Q: The target is a pyridoxamine 5'-phosphate oxidase family protein from Mycobacteriaceae: MAASVDLPRLAELLRGYRFAFLVTVGDDYRARTTAITPHFDGTRLDIGAVGPHGRENLSRRNAVTLVWPASGVDQYSLLVDGQAELPADPAGPVLVTPTKALLHRPMFEPGTQRAVGTAHDCVQLKAQ

The starting binder is a nanobody: QVQLQESGGGLVQAGGSLRLSCAASGSSLMIIHMGWYRQAPGKEREFVAGIDDDGSINYADSVKGRFTISRDNDTVYLQMNSLKPEDTAVYYCAALWIIVNGGVSAEWYWGQGTQVTVSS

The two are predicted to dock like this:
């Protein structure tokens, strides 16, 4: 069904996180970032109601990124790109369909907190 | 939880061949790397060959063209041809997997090692 994202794996990995940042881009090309607590139902992410500015942005650009930050050093952040669907009822939940998901962390020299160049440890959650 | 079982080591004359096997078992659903590492006496453990979850293959420069890694499900193989005395080492199977425990991290699991000895 969702050939681009491994949804069962996403559901399992989400158990390791407490909250996400919702990232949207407005007409001024500036990212707007808001802390949220999404709920994943196995196919879509419920990000709750979004205020009037967020609704305006999403009505024009429905692409969003959700970032669940790493809990500590050498742990992964989870990055999910998706498409937002606005409900007809402004008080209703905004739902996000994942289109890409990956785990990411910076590379570090062993025994240090210093990142190694621009290399990343990236694990994409592709549907099998 | 994850168990790695190596086999196939032994004694061989220079120029000969050996095939190592390693079977991974356990409840891990996301093994993102399987590979072979080796440690010669008095030296640090070094990377030999690896296969990532996307199928990407990497070799150490010292074994390129002589060694071939392959994977079938949760079993990884190392075909070692044109063996040299410098290849003498304990060869370890290793797997890197993603775990969820208070956060999301990667952890290494290692086999017990298998001795490869190449006589001149």
């Amino acid at each position: 069904m969702a050939a681009s994202v491994d949804l069962p794996r996403l559901a399992e990995l989400l158990r390791g996180y407490r909250f996400a940042f919702l990232v949207t881009v407005g007409d001024d090309y500036r990212a707007r970032t808001t802390a949220i607590t999404p709920h994943f139902d196995g196919t879509r992410l419920d990000i709750g109601a979004v205020g009037p500015h967020g609704r305006e942005n999403l009505s024009r650009r429905n692409a969003v990124t959700l970032v669940w930050p790493a809990s500590g050093v050498d742990q992964y952040s989870l990055l999910v790109d998706g498409q937002a669907e606005l409900p007809a009822d402004p008080a209703g939940p905004v739902l996000v369909t994942p289109t890409k998901a990956l785990l990411h962390r910076p590379m570090f020299e062993p025994g240090t907190q210093r990142a190694v160049g621009t290399a990343h440890d990236c694990v994409q959650l592709k549907a099998q | 939880q994850v168990q790695l079982q190596e086999s196939g080591g032994g004694l061989v004359q220079a120029g000969g061949s050996l095939r190592l096997s390693c079977a991974a078992s356990g409840s891990s659903l996301m093994i993102i790397h399987m590979g072979w590492y080796r440690q010669a006496p008095g030296k640090e453990r070094e990377f030999v060959a690896g296969i990532d979850d996307d199928g990407s293959i990497n070799y150490a420069d010292s074994v390129k063209g002589r060694f071939t890694i392959s994977r079938d499900n949760d079993t990884v193989y190392l075909q070692m041809n044109s063996l040299k005395p410098e290849d003498t080492a304990v060869y370890y199977c290793a797997a890197l997997w993603i775990i969820v425990n208070g956060g999301v991290s990667a952890e290494w699991y290692w086999g017990q090692g298998t001795q490869v000895t190449v006589s001149s």

How does it sit on the target?

A: All structures and binding outcomes here are computed, not measured. Numbering runs sequentially along each chain, without an antibody scheme. In the binder's CDR3, V104 nestles against target Y17, Y76 and L103, and its backbone hydrogen-bonds to that of Y76. Binder I98 and A106 share this patch, while V100 meets target L13 and R15. In CDR1, M30 rests on target R9, and I32 on target V123.

Q: Could I32D with V104S cost the binder some of its grip?

A: Yes, the predicted grip loosens sharply. The variant has no reliable placement, so its contacts are unknown. Making two hydrophobic contact residues polar is a plausible cause.

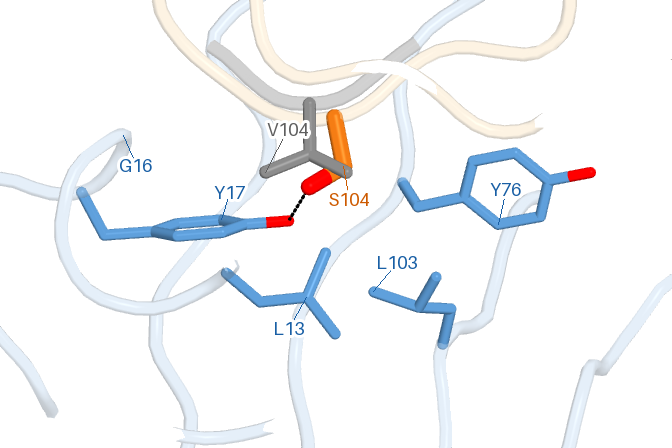
V104S, with the old side chain gray, the new one orange, and target L13, Y17, Y76 and L103 blue. Dashes in these pictures mark polar contacts in a single prediction; the description keeps to bonds found in a majority of the models.

Q: Does H33D with I57T make it bind better?

A: No, predicted binding stays about the same, so the starting design stands. Neither original residue has a steady partner. D33 gains a hydrogen bond to target H120, T57 in CDR2 stays free, and binder V100 loses target R15.

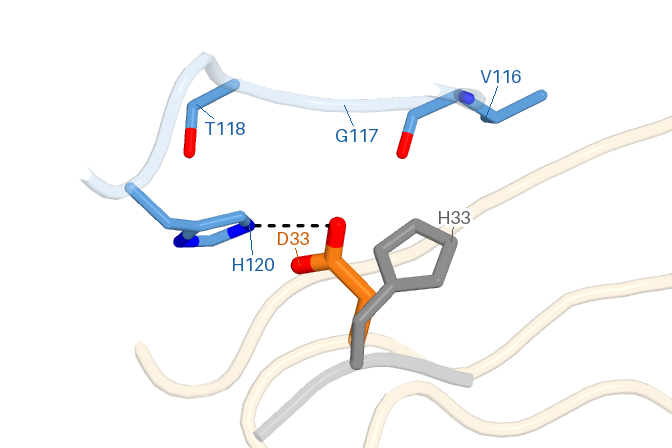
H33D beside target V116, G117, T118 and H120.

Q: Would the variant with M30I and A106S improve our hit?

A: No, it is predicted to be a lateral change and isn't kept. I30 adds target V123 and L125 to its R9 contact, while S106 trades target Y76 for a hydrogen bond to target R105. Extra contacts need not bring a net benefit.

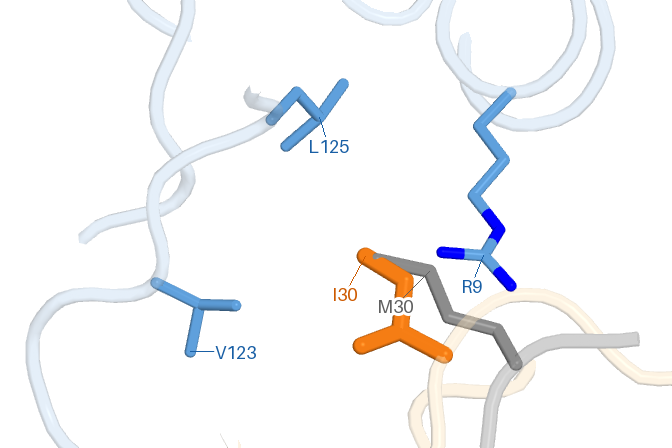
M30I beside target R9, V123 and L125.

Q: What's the verdict on D53E with W97D?

A: Favourable: predicted binding improves, and both swaps carry forward. Neither old residue has a steady contact. Now E53 in CDR2 grazes target V123, while D97 in CDR3 stays free. Binder L29 gains target L13 and binder W108 gains target T118, so the benefit may be indirect.

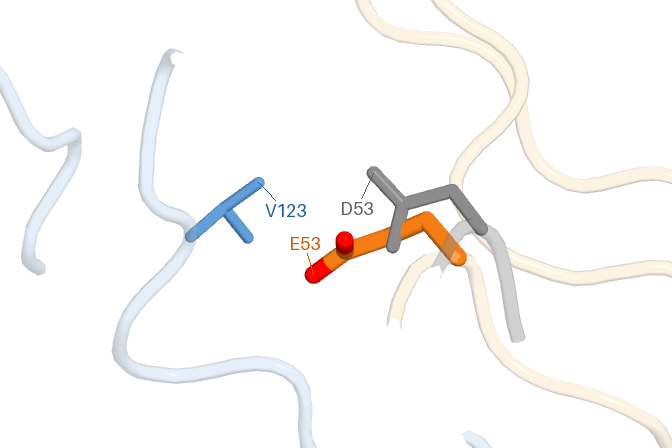
D53E beside target V123.

Q: Could G103Y with V104W loosen the grip?

A: Yes, the modelled grip is far weaker, with no dependable pose. In the best design so far, G103 skims target G16, S71 and Q75, and V104 sits among target L13, Y17, Y76 and L103. Large rings may not fit there.

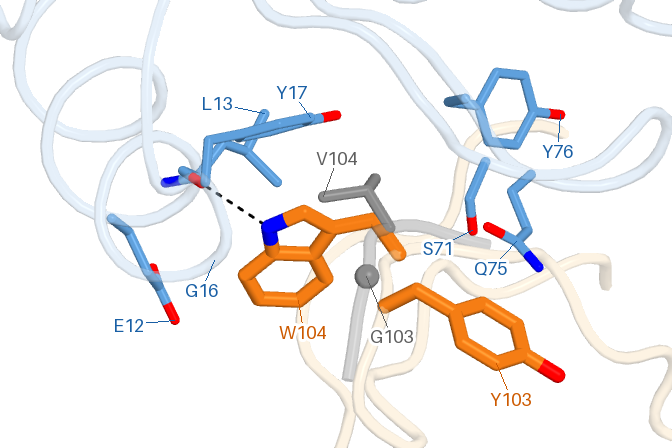
V104W and G103Y beside target L13, G16, Y17, S71, Q75 and Y76.

Q: Does I32Y with V100W help binding?

A: No, it is predicted to bind far worse. Y32 retains target H120 and V123, but W100 exchanges target L13 for G16, and binder W108 loses target T118. New CDR3 backbone hydrogen bonds to target S71 and Q75 apparently cannot compensate for a poorer hydrophobic fit.

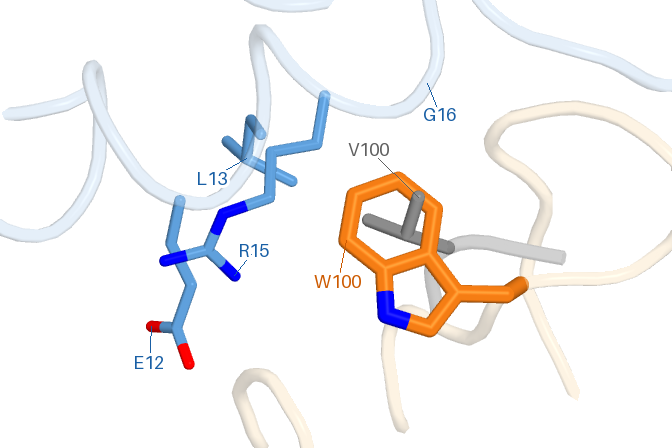
V100W beside target E12, L13, R15 and G16.

Q: Would D52H with V104N improve on the best design so far?

A: No, a large setback is predicted. H52 in CDR2 preserves the hydrogen bond to target H120. N104 gains hydrogen bonds to target L13 and Y17 but stops nestling against Y76 and L103. An amide seems a poor substitute for valine in this greasy patch.

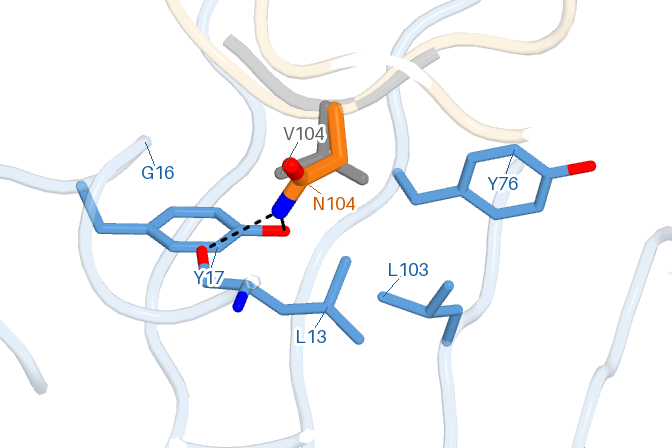
V104N beside target L13, Y17, Y76 and L103.

Q: What's the verdict on H33D with S56N?

A: Favourable: computed binding improves, and both swaps are kept. H33 leans on target H120, whereas D33 forms a salt bridge with target R114 and a hydrogen bond to the target's A115 backbone. In CDR2, the previously free position 56 just brushes target V116. The earlier H33D variant is neutral, so the acid's value may depend on its company, perhaps E53, which now also pairs with target R114.

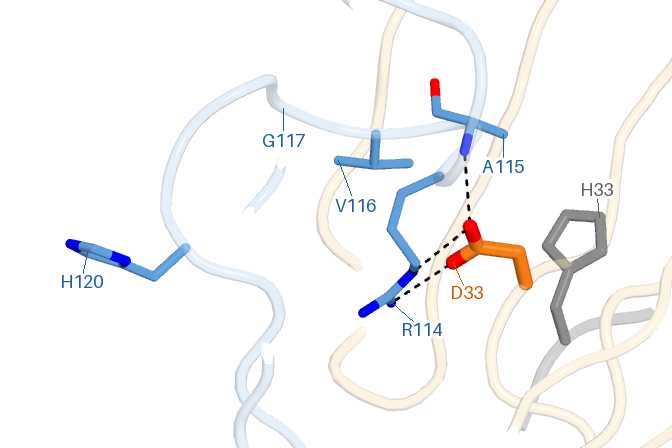
H33D beside target R114, A115, V116 and H120.

Q: Could D54N with A106V cost some grip?

A: Yes, the predicted grip weakens greatly. Neutral N54 in CDR2 loses the salt bridge to target K126. V106 presses on target Y76, which alanine only skims. The pose shifts, and binder L29 loses target R9, E12 and L13. Lost charge or added bulk could be responsible.

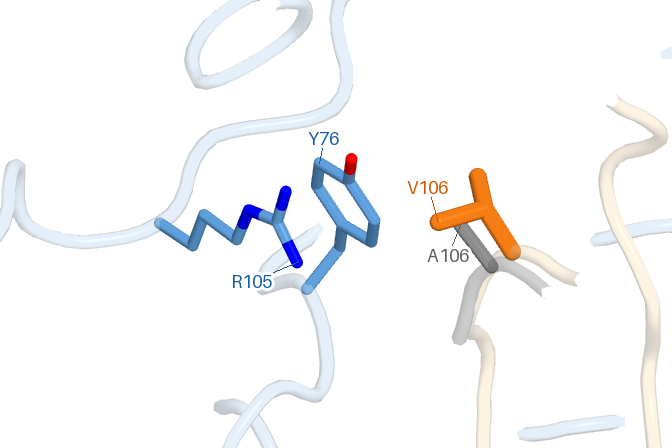
A106V beside target Y76 and R105.

Q: Does I98V with V104K bind better?

A: No, modelled binding is far worse. V98 still meets target Y76 and L103, but K104 leaves the hydrophobic patch, loses its backbone hydrogen bond and merely grazes target Q75. Burying a charge there is probably too costly.

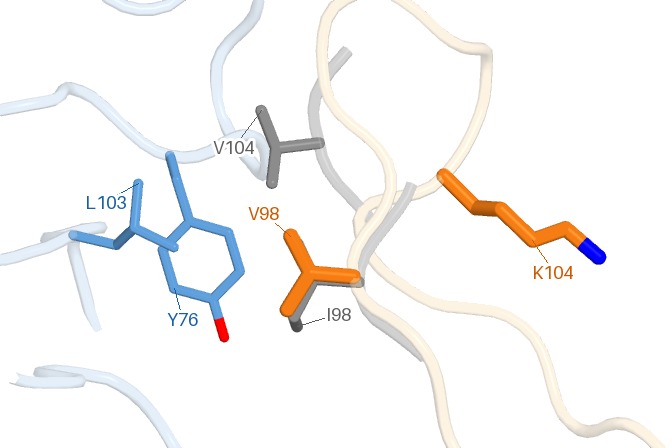
V104K and I98V beside target Y76 and L103, with the old binder laid onto the new pose.

Q: Would switching to L29F with N56R improve our hit?

A: No, the prediction is a sideways move, and neither swap is kept. In CDR1, F29 covers target E12 and L13 as leucine does, and lies against target R9 without the backbone hydrogen bond. R56 still only brushes target V116. Another hydrophobic residue seems acceptable at 29.

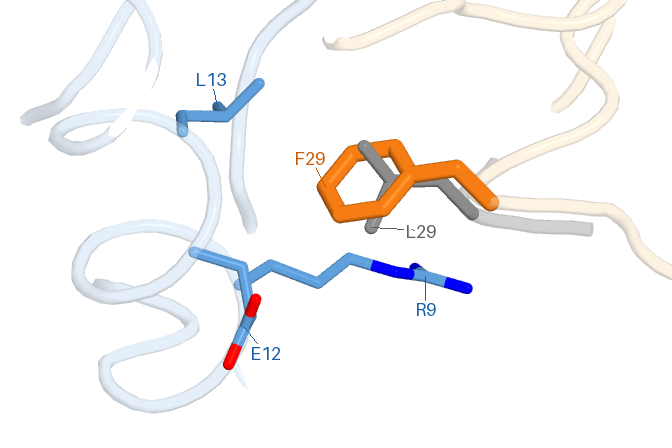
L29F beside target R9, E12 and L13.

Q: What's the verdict on L29D with N56Y?

A: Unfavourable, with far weaker predicted binding. D29 retains the backbone bond to target R9 but loses E12 and L13, while Y56 skims target T118 instead of V116. An acid probably suits neither the target's negative E12 nor its greasy L13.

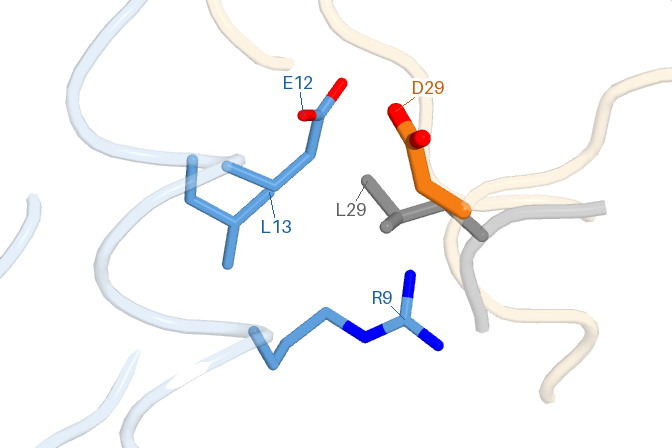
L29D beside target R9, E12 and L13.

Q: Could D33N with N56S weaken the hold?

A: Yes, the predicted hold loosens. N33 leaves target R114 and A115 for H120, S56 has no steady partner, and binder E53 also loses its salt bridge. Asparagine is about aspartate's size, which suggests that the charge matters.

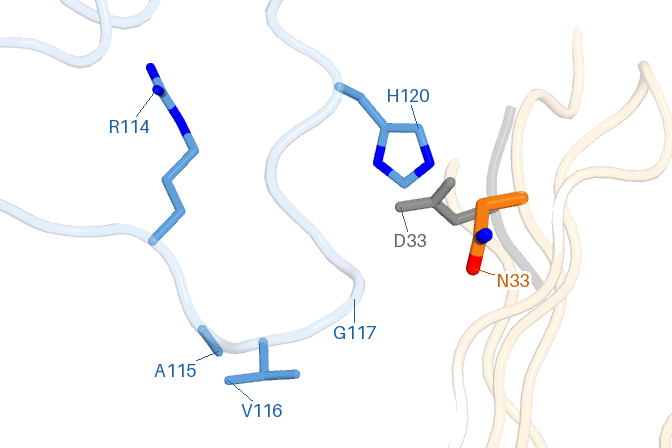
D33N beside target R114, A115, V116 and H120.

Q: Does D33E with E53D improve binding?

A: No, it is expected to bind worse. Both salt bridges to target R114 disappear: E33 hydrogen-bonds to target H120, and D53 is left free. The charges are unchanged, so side-chain reach appears to matter too.

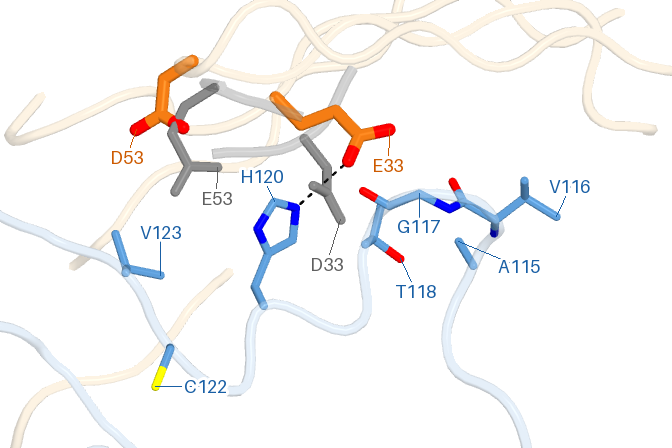
D33E and E53D beside target A115, V116, H120 and V123.

Q: Would I32H with V104P be an improvement?

A: No, it is a large predicted setback. H32 keeps target V123 and now hydrogen-bonds to target R114. P104 retains a backbone bond to target Y76 but loses L103, and binder L29 loses its bond to target R9. Proline's rigid ring may fit poorly, though the contacts don't fully explain the drop.

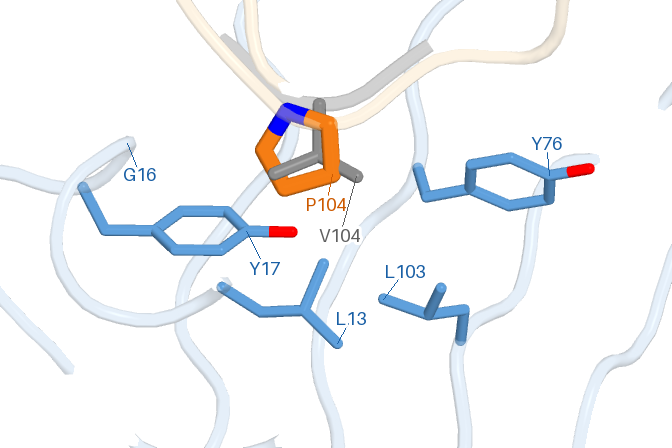
V104P beside target L13, G16, Y17, Y76 and L103.

Q: What's the verdict on G50S with G102S?

A: Unfavourable, with weaker computed binding. S50 in CDR2 loses glycine's light touch on target A115 and V116, while S102 in CDR3 turns a graze of target Q75 into a backbone hydrogen bond. The pose shifts, drawing binder L29 off target E12 and L13. Glycine's smallness or flexibility may matter at either site.

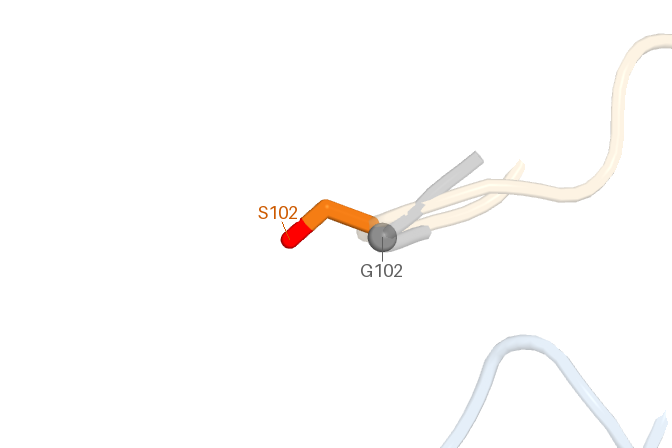
G102S, with no target residue close enough to be drawn.

Q: Could D33N with V100P cost the binder some grip?

A: Yes, the predicted grip loosens greatly. P100 loses target L13, the pose shifts, and N33 turns from target R114 and A115 to G117 and H120. The drop exceeds that of the other D33N variant, suggesting that proline adds harm.

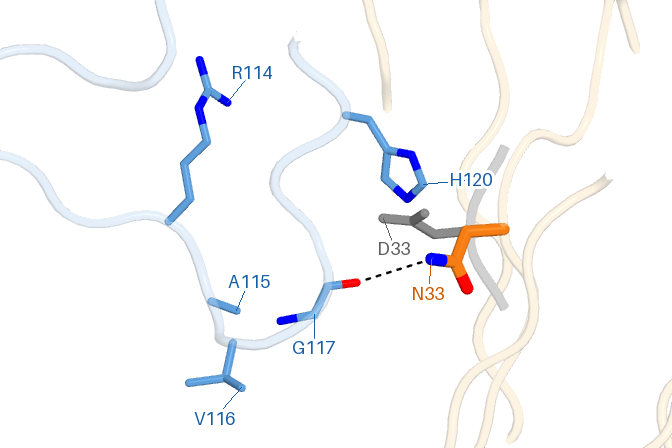
D33N beside target R114, A115, G117 and H120.

Q: Which design comes out best overall?

A: The one carrying H33D, D53E, S56N and W97D, which has a confidently modelled interface and is predicted to bind far better than the start: QVQLQESGGGLVQAGGSLRLSCAASGSSLMIIDMGWYRQAPGKEREFVAGIDEDGNINYADSVKGRFTISRDNDTVYLQMNSLKPEDTAVYYCAALDIIVNGGVSAEWYWGQGTQVTVSS

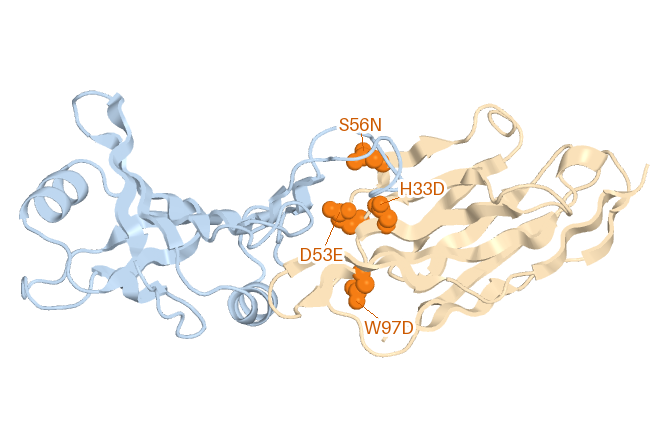
The final complex, with the target pale blue, the binder pale orange and side chains that differ from the start as orange spheres.

Q: What does this target want from a binder?

A: The swaps come in pairs, so individual roles are inferred. The predictions favour compact hydrophobic side chains in CDR3, with I98, V100 and V104 covering target L13, Y17, Y76 and L103. In CDR1, they favour leucine or phenylalanine at 29, methionine or isoleucine at 30, and isoleucine at 32.

They also favour acids of suitable reach: D33 and E53 for target R114, and D54 for target K126. Binder F47, D52, N58 and W108 support these by holding the target loop at A115 and V116.

The predictions argue against polar, charged, bulky or proline replacements at binder position 104, tryptophan or proline at 100, and an acid at 29. They also favour keeping the glycines at 50, 102 and 103, and leaving the salt-bridging acids at their present charge and length.